# Mutating a nanobody against a STAS domain-containing protein

The target is a STAS domain-containing protein from Candidatus Muproteobacteria, possibly just one domain of it: MDSVRAKRRAGETKLVLDSVLDVSRAQALYRTLDQALGQSAPIVMDGSRVERVDTAAVQMLAAFGRAAHERGLKLKWQAPSAALRQAVDLLGLGAMCGFEA

The starting binder is a nanobody (VHH): EVQLVESGGGQVETGGSLRLSCQASGSLSSIYLAAWFRQRPGKEREFVATILIREGIATYGSSVKGRFTISRDNAKSTVYLQMNSLKPEDTAVYYCYAWEDGSQSWGQGTQVTVSS

A model of the two together, with the target as the first chain:
């Protein structure tokens, strides 16, 4: 898994983010997030392992959260790391990413 | 699926400016995120800038922050990259990228050459 791993279980799609989320893996991150949107099931994001994240990756997560909202898909974060929360907060994208919904 | 066409590349002296355009074949409203990437001679394609189309929120790679500005004009279905204070290391083929529902698209690229 490059930046994220997806697991399909009964009634939900769980995405486990890797410890480093950077733009060098933008295409792989896009592919996994887009596939999750296509599952049309509630999405659980496990951000507990994220240690480093760049601004482009936060932008992609924000676009993902918005796309999920537009499709009426429930998006829940499971234990976003301090590093991830800090990066998202610095850019002001928490609501769009689905933090503290 | 959207088709993307870049323009505005060319040769410019160090310290100069260029504006790249990326025209989409349809409305930008279907695009979640647009971006510019570049490929410098002998290097892999790298990130330059992103913009969330609906929100207008932009982010930049560290080597271009403060010098480059990404923007969009919904009426013209176009994404721009304003490049100021250009340096020889900005010499590259610049590619437009778009992520929309169910697909991603790349332009064919436009060459930017910065001479000393």
């Amino acid at each position: 898994m490059d930046s994220v791993r997806a697991k399909r279980r009964a009634g939900e799609t769980k995405l486990v983010l890797d410890s480093v989320l950077d733009v060098s893996r933008a295409q792989a991150l896009y592919r996994t997030l887009d596939q999750a949107l296509g599952q049309s099931a509630p999405i659980v994001m496990d951000g507990s392992r994220v240690e480093r994240v760049d601004t482009a990756a936060v932008q992609m997560l924000a676009a993902f959260g918005r796309a999920a909202h537009e499709r009426g898909l429930k998006l829940k974060w499971q234990a976003p790391s301090a590093a991830l929360r800090q990066a998202v907060d610095l850019l002001g994208l928490g609501a769009m990413c689905g933090f503290e919904a | 699926e959207v088709q993307l066409v870049e323009s505005g590349g060319g040769q410019v002296e160090t310290g100069g400016s260029l504006r790249l355009s990326c025209q989409a074949s349809g409305s930008l409203s279907s695009i979640y995120l647009a971006a510019w990437f570049r490929q410098r001679p002998g290097k892999e394609r790298e990130f330059v800038a992103t913009i969330l189309i609906r929100e207008g929120i932009a982010t930049y790679g560290s080597s271009v922050k403060g010098r480059f500005t990404i923007s969009r004009d919904n009426a013209k279905s176009t994404v721009y990259l304003q490049m100021n204070s250009l340096k020889p290391e900005d010499t590259a083929v610049y590619y437009c990228y778009a992520w929309e529902d169910g697909s991603q698209s790349w332009g064919q690229g436009t060459q930017v050459t910065v001479s000393s």

The site is mostly helical. The target's Y30, M60, A63 and F64 form a largely hydrophobic patch, with Q59 and M96 nearby and charges at D34, R66, E70 and R71. The nanobody meets it with all three CDR loops and some framework. Numbering runs sequentially along each chain and follows no antibody scheme.

All structures and binding outcomes here are computed predictions, untested by experiment. Each trial mutates the best design so far, called the template, and is compared with it.

## 1. L52→Y/W99→Y

With L52→Y/W99→Y, predicted binding is much weaker. In the template, L52 in CDR2 rests against the target's Q59, A63 and M96, while W99 in CDR3 lies among the target's Y30, L33, M60, A63 and F64. The variant cannot be placed reliably, so its contacts are unknown. Tyrosine may be too bulky at 52, or too small and polar at 99, but the pair doesn't tell us which.

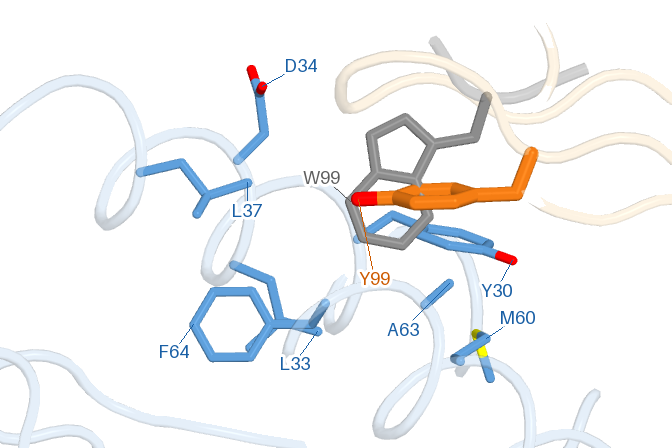
W99→Y, with the old side chain in gray, the new one in orange and target residues, including Y30, M60 and F64, in blue. Only one of the repeated predictions is pictured each time, with dashes for its possible hydrogen bonds; the discussion ignores those that don't recur across predictions.

## 2. L33→E

The CDR1 mutation L33→E is predicted to weaken binding sharply. The binder's leucine sits against the target's Q59 and M60, and no dependable complex emerges with glutamate. A likely reason is the cost of stripping water from a carboxylate beside a methionine.

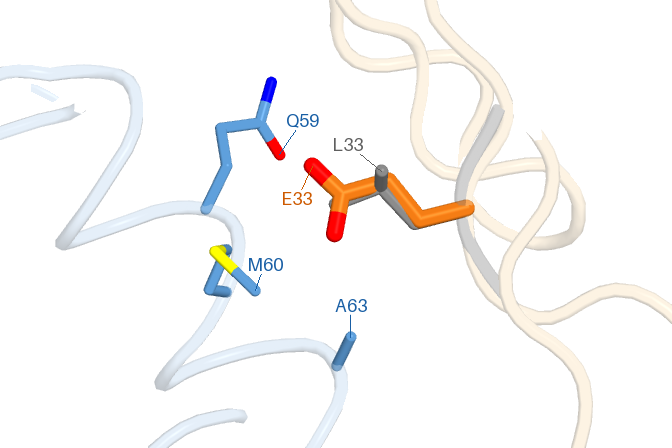
L33→E, overlaid on the template's pose, near target Q59, M60 and A63.

## 3. I57→L/S103→P

Predicted binding is weaker after I57→L/S103→P. Both original residues make hydrogen bonds through their backbones, I57 in CDR2 to target Q59 and S103 in CDR3 to target Y30. The variant's placement is uncertain. Proline lacks an amide hydrogen and restricts the loop, while leucine gives up isoleucine's beta branching, so either could disturb those bonds.

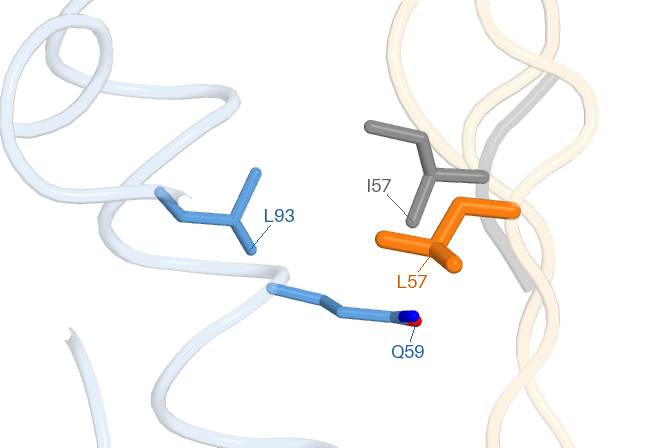
I57→L beside target Q59 and L93.

## 4. L33→P

Proline in CDR1, through L33→P, is predicted to weaken binding. There is no trustworthy model of the new contacts, but the compact ring probably cannot reach across target Q59 and M60 as leucine does. It may also bend the backbone.

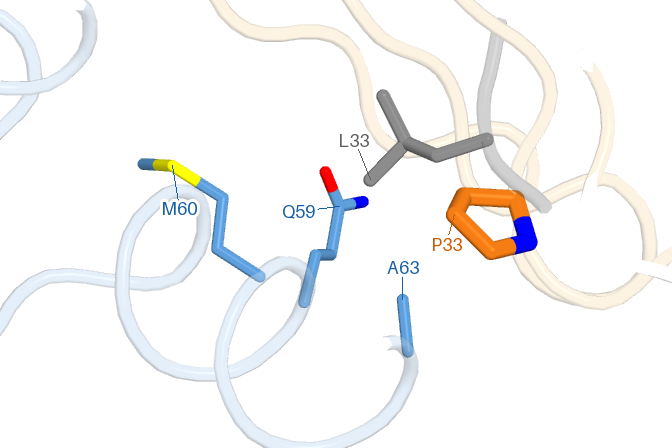
L33→P with target Q59, M60 and A63.

## 5. L33→R/G102→N

Combining L33→R/G102→N makes predicted binding far weaker. The template has L33 against target Q59 and M60, and the backbone of CDR3's G102 hydrogen-bonded to target D34. The variant finds no clear binding position. Together with the glutamate result, this suggests that position 33 tolerates neither charge, although the asparagine may contribute.

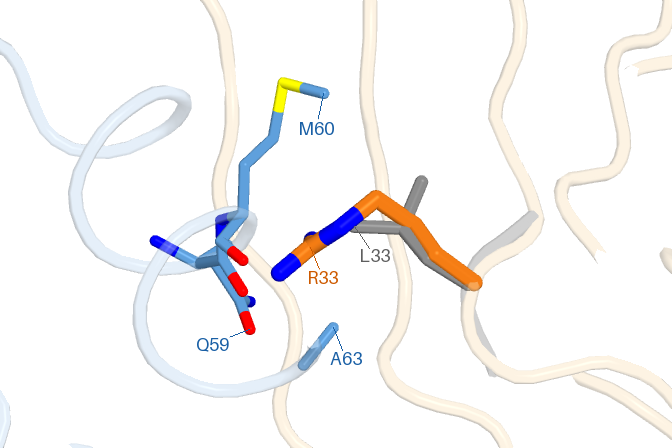
L33→R, superimposed on the template's pose, with target Q59, M60 and A63.

## 6. E55→T

On its own, E55→T gives weaker predicted binding. This CDR2 glutamate forms a salt bridge with target R66 and lies against both that arginine and target M96. Threonine is shorter and neutral, so it plausibly sacrifices both reach and attraction, though the variant's structure is too uncertain to confirm that.

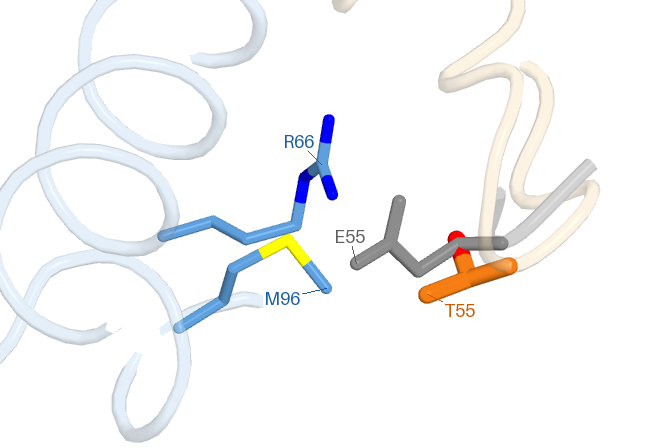
E55→T next to target R66 and M96.

## 7. G102→N/S103→L

The adjacent CDR3 mutations G102→N/S103→L are predicted to weaken binding. In the template, the backbone here hydrogen-bonds to target D34 and Y30. No convincing arrangement is found for the variant. Larger side chains might reshape the turn that presents those bonds, but neither mutation is tested alone.

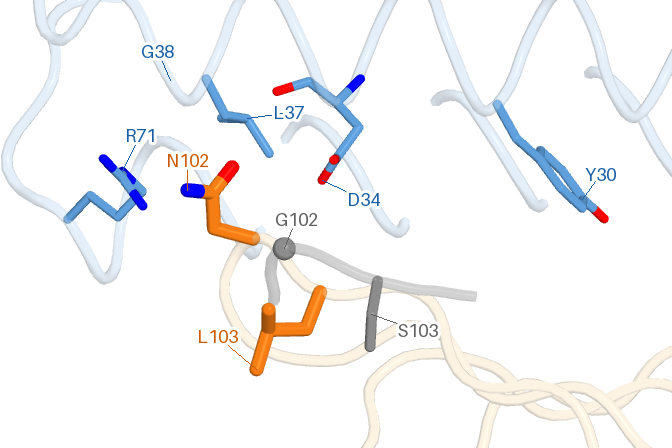
G102→N/S103→L among target Y30, D34, L37, G38 and R71.

## 8. L52→M/E55→Q

Predicted binding comes out weaker with L52→M/E55→Q. Methionine is more flexible than the leucine that fits against target Q59, A63 and M96, and glutamine lacks the charge for a salt bridge to target R66. Either conservative swap could be responsible, and the new contacts cannot be read with confidence.

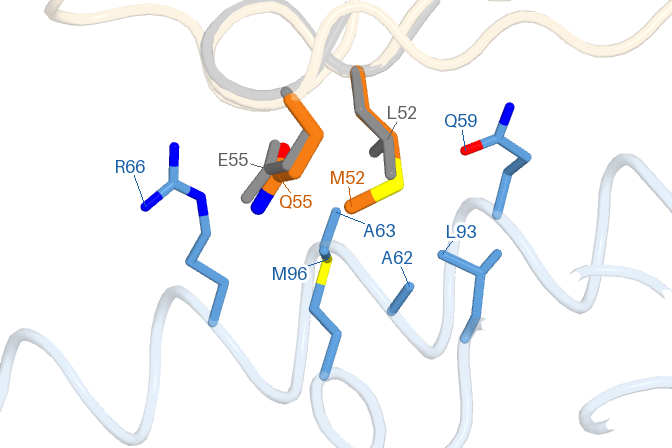
L52→M/E55→Q, laid onto the template's pose, near target Q59, A63, R66 and M96.

## 9. L52→T

The single mutation L52→T is predicted to weaken binding. Threonine is shorter and more polar than leucine and probably covers less of target Q59, A63 and M96. That remains an inference without a reliable complex, but the trial does show that position 52 matters by itself.

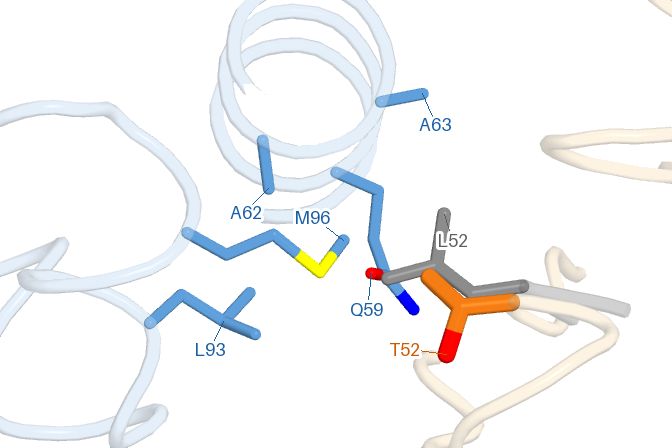
L52→T facing target Q59, A62, A63, L93 and M96.

## 10. Y97→E/G102→R

For Y97→E/G102→R, both in CDR3, predicted binding is weaker. The template's Y97 only grazes target Y30, and G102 makes its backbone bond to target D34. An arginine might in principle pair with that aspartate, but the variant has no well-defined docking position to support the idea. The cost could come from either new charge or from losing the aromatic ring.

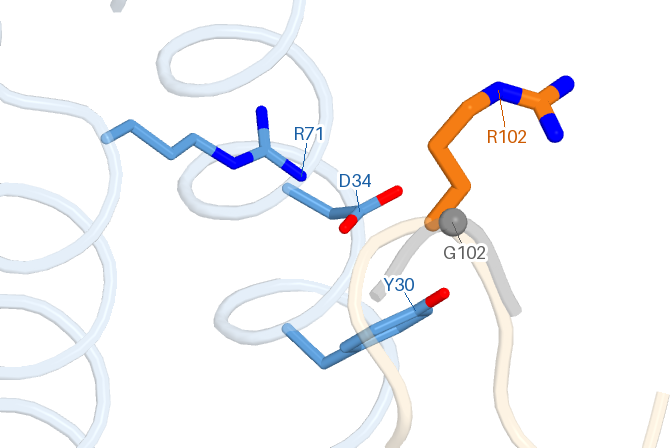
G102→R, overlaid on the template's pose, with target Y30, D34 and R71.

## 11. L52→E/R54→T

Changing CDR2 by L52→E/R54→T is predicted to weaken binding. The binder's R54 has mixed surroundings, with a salt bridge to target E70 and a close contact with the like-charged target R66. Threonine removes both attraction and repulsion, while glutamate at 52 brings charge to a mostly nonpolar spot. The variant's contacts are unresolved, and the two effects cannot be separated.

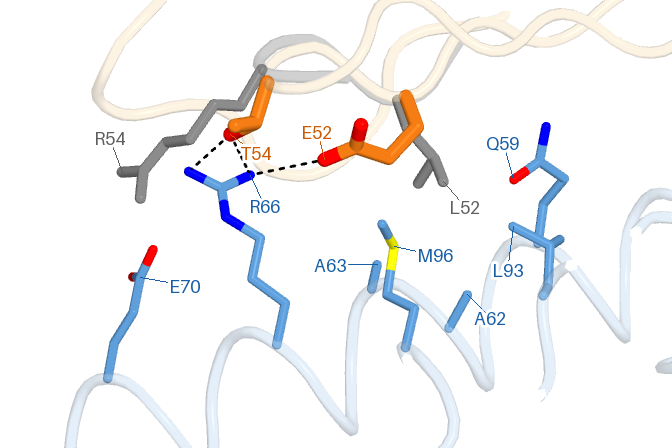
L52→E/R54→T with target Q59, A63, R66, E70 and M96.

## 12. L33→F/D101→P

With L33→F/D101→P, predicted binding is much stronger, and this variant becomes the template. F33 keeps the contacts with target Q59 and M60 and also reaches target Y30. In CDR3, D101 had a salt bridge to target R71 but sat near the negative charge of target D34. P101 instead leans on target L37.

Elsewhere, binder Y32 gains contact with target R66 and E70, including a hydrogen bond to E70. Binder E55 stops packing against target R66, and W99 draws away from target L33 and M60. Fuller hydrophobic coverage and relief of charge repulsion are both plausible causes, so the credit belongs to the pair.

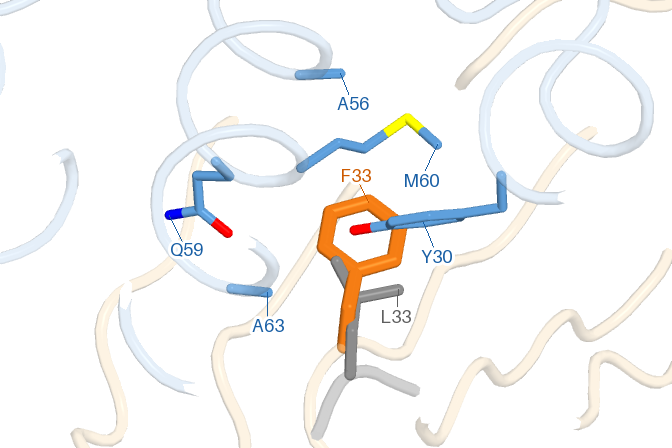
L33→F among target Y30, A56, Q59, M60 and A63.

## 13. G102→Y

G102→Y is predicted to strengthen binding and is carried forward. The backbone hydrogen bond to target D34 survives, while the new side chain lies over target L37 and G38 and hydrogen-bonds to the backbone of L37. Tyrosine seems to suit this spot because its ring covers surface that glycine leaves open and its hydroxyl can engage the main chain. Glycine is evidently not required here, at least in this template.

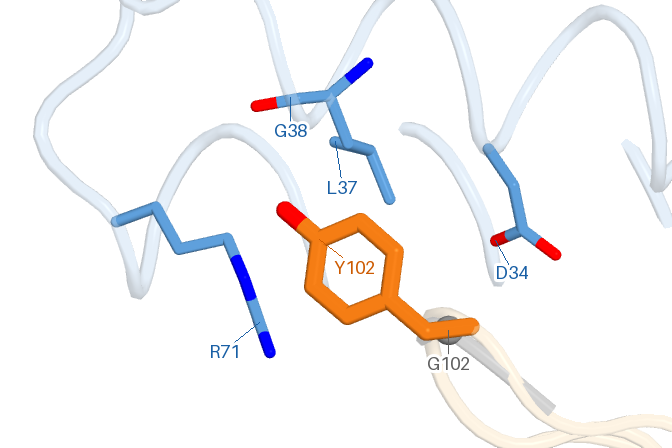
G102→Y beside target D34, L37, G38 and R71.

## 14. Y102→K

Mutating the same position again, Y102→K, leaves predicted binding far weaker. Lysine has neither the flat ring nor the hydroxyl that tyrosine offers target L37 and G38, and no credible bound structure results. Any attraction to target D34 apparently fails to compensate.

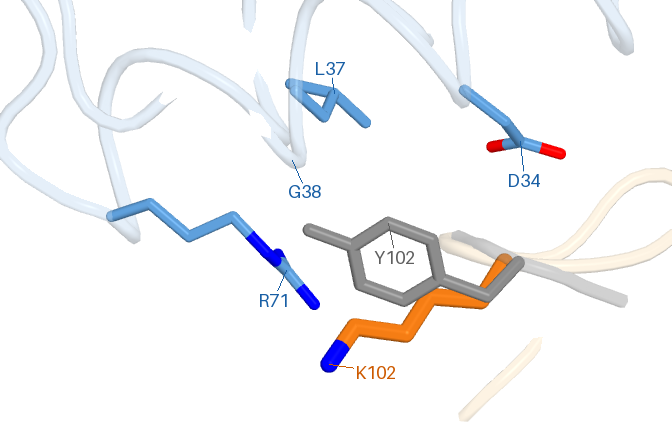
Y102→K, placed on the template's pose, near target D34, L37, G38 and R71.

## 15. L52→F/Y97→S

The pair L52→F/Y97→S is predicted to weaken binding greatly. In the current template, L52 touches target Q59, A63, L93 and M96, and Y97 now rests on target A26 and Y30. The variant cannot be positioned with confidence. Phenylalanine may crowd the first site, serine may leave a gap at the second, or both may happen.

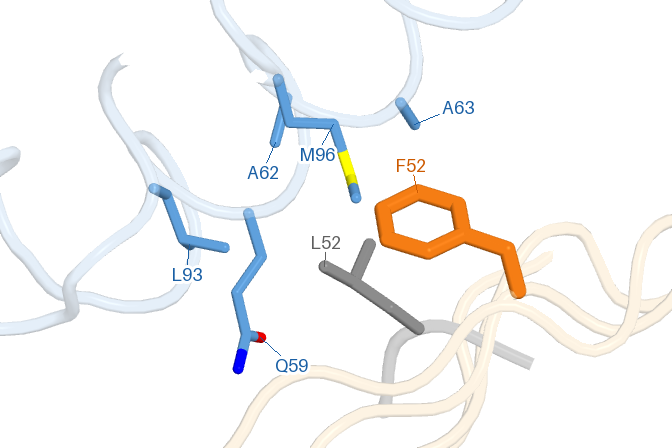
L52→F with target Q59, A62, A63, L93 and M96.

## 16. R54→K/E100→K

Predicted binding is stronger with R54→K/E100→K, and both lysines join the template. K54 stays against the like-charged target R66 and loses the salt bridge to target E70. In CDR3, K100 only brushes target D34, as the glutamate did.

The new contacts appear elsewhere: binder Y102 hydrogen-bonds to the backbone of target G38, and framework W106 gains packing and a hydrogen bond with target Q27. A positive charge near D34 may help, but the contacts at the mutated positions don't explain the gain.

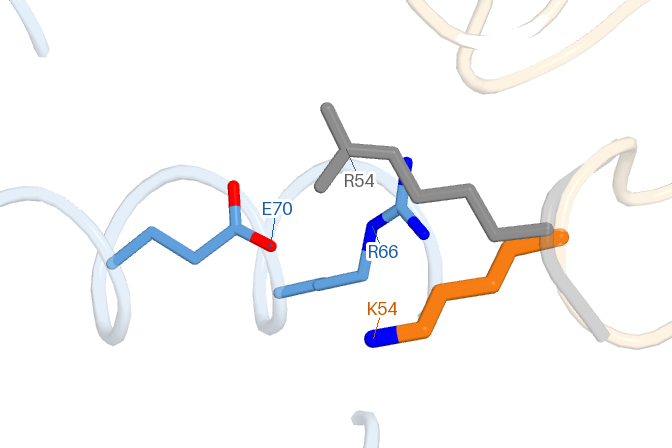
R54→K next to target R66 and E70.

## 17. T50→I/A58→R

In CDR2, T50→I/A58→R makes predicted binding much weaker. T50 touches target A56 and hydrogen-bonds to target Q59. Isoleucine contacts target A56, Q59 and M60 but cannot make that bond. Position 58 has only marginal contact with Q59, before and after.

Binder T59 picks up hydrogen bonding to target Q59, but F33 loses its contact with that glutamine. Binder Y97 also leaves target Y30, and W106 loses its hydrogen bond to target Q27. Isoleucine may be wedging its neighbors out of place, though an effect of the arginine cannot be excluded.

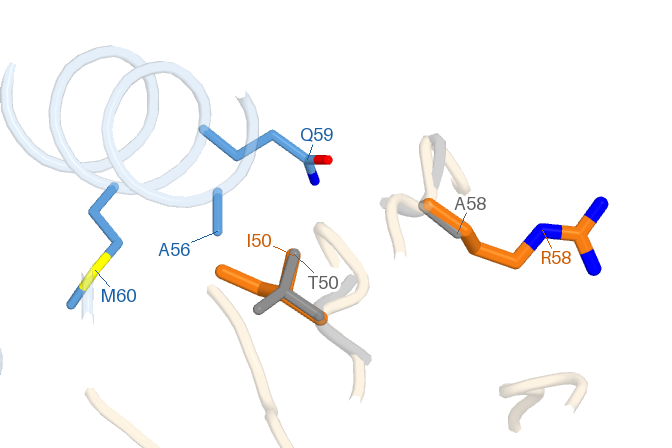
T50→I/A58→R near target A56, Q59 and M60.

## 18. P101→Q

P101→Q is predicted to weaken binding by a large margin. The template's proline contacts target L37 and R71, whereas glutamine keeps only R71. Binder Y32 loses its packing against target R66 and E70 and its hydrogen bond to E70, gaining a backbone bond to R66 instead.

Binder K54 forms a salt bridge with target E70 and E55 settles against target R66, yet these do not make up the difference. Proline probably helps both by covering L37 and by holding CDR3 in shape.

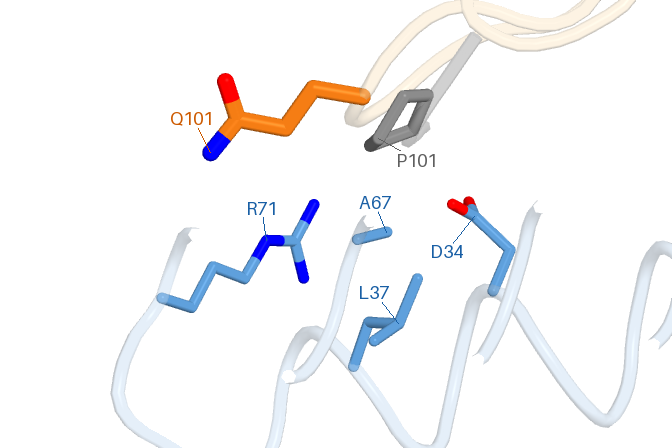
P101→Q among target D34, L37, A67 and R71.

## What this target wants from a binder

The best design is the template from trial 16, carrying L33→F/R54→K/E100→K/D101→P/G102→Y. Its interface is modelled with confidence, and its predicted binding is much stronger than that of the starting nanobody.

Its sequence is: EVQLVESGGGQVETGGSLRLSCQASGSLSSIYFAAWFRQRPGKEREFVATILIKEGIATYGSSVKGRFTISRDNAKSTVYLQMNSLKPEDTAVYYCYAWKPYSQSWGQGTQVTVSS

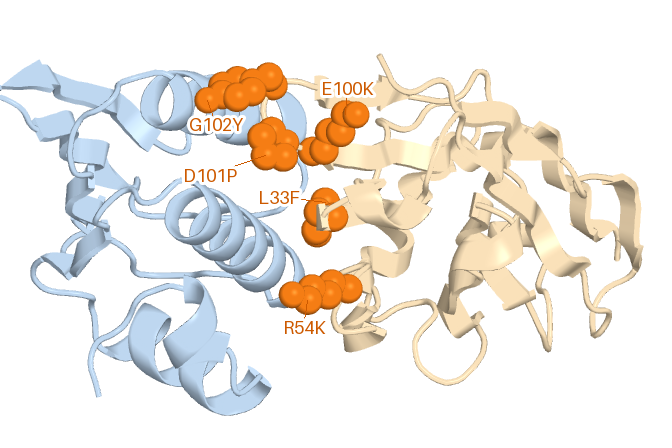
The whole final complex, with the target in pale blue, the binder in pale orange and the side chains that differ from the start as orange spheres.

The predictions favor an aromatic center, with binder F33, Y97 and W99 gathered around target Y30. F33 extends to target Q59 and M60, and W99 to target A63 and F64. Beside them, the predictions favor proline at 101 and tyrosine at 102, covering target L37 while keeping the backbone bond to target D34. Single mutations support both choices.

In CDR2, the favored design has a medium-sized aliphatic residue, L52, against target A63, L93 and M96. Binder T50 and the backbone of I57 supply hydrogen bonds to target Q59, and glutamate is preferred to threonine at 55. Binder Y32 meets target R66 and E70, while the framework covers target V23 with F37 and F47, and target Q27 with W106. The lysines at 54 and 100 are supported only as a pair.

The predictions argue against charge or proline at 33, threonine at 52, glutamine at 101 and lysine at 102. Other replacements of L52, and those of T50, Y97 and W99, also fare poorly, though always alongside a second mutation. Overall, well-fitted nonpolar surface with hydrogen bonds around it appears to count for more here than salt bridges.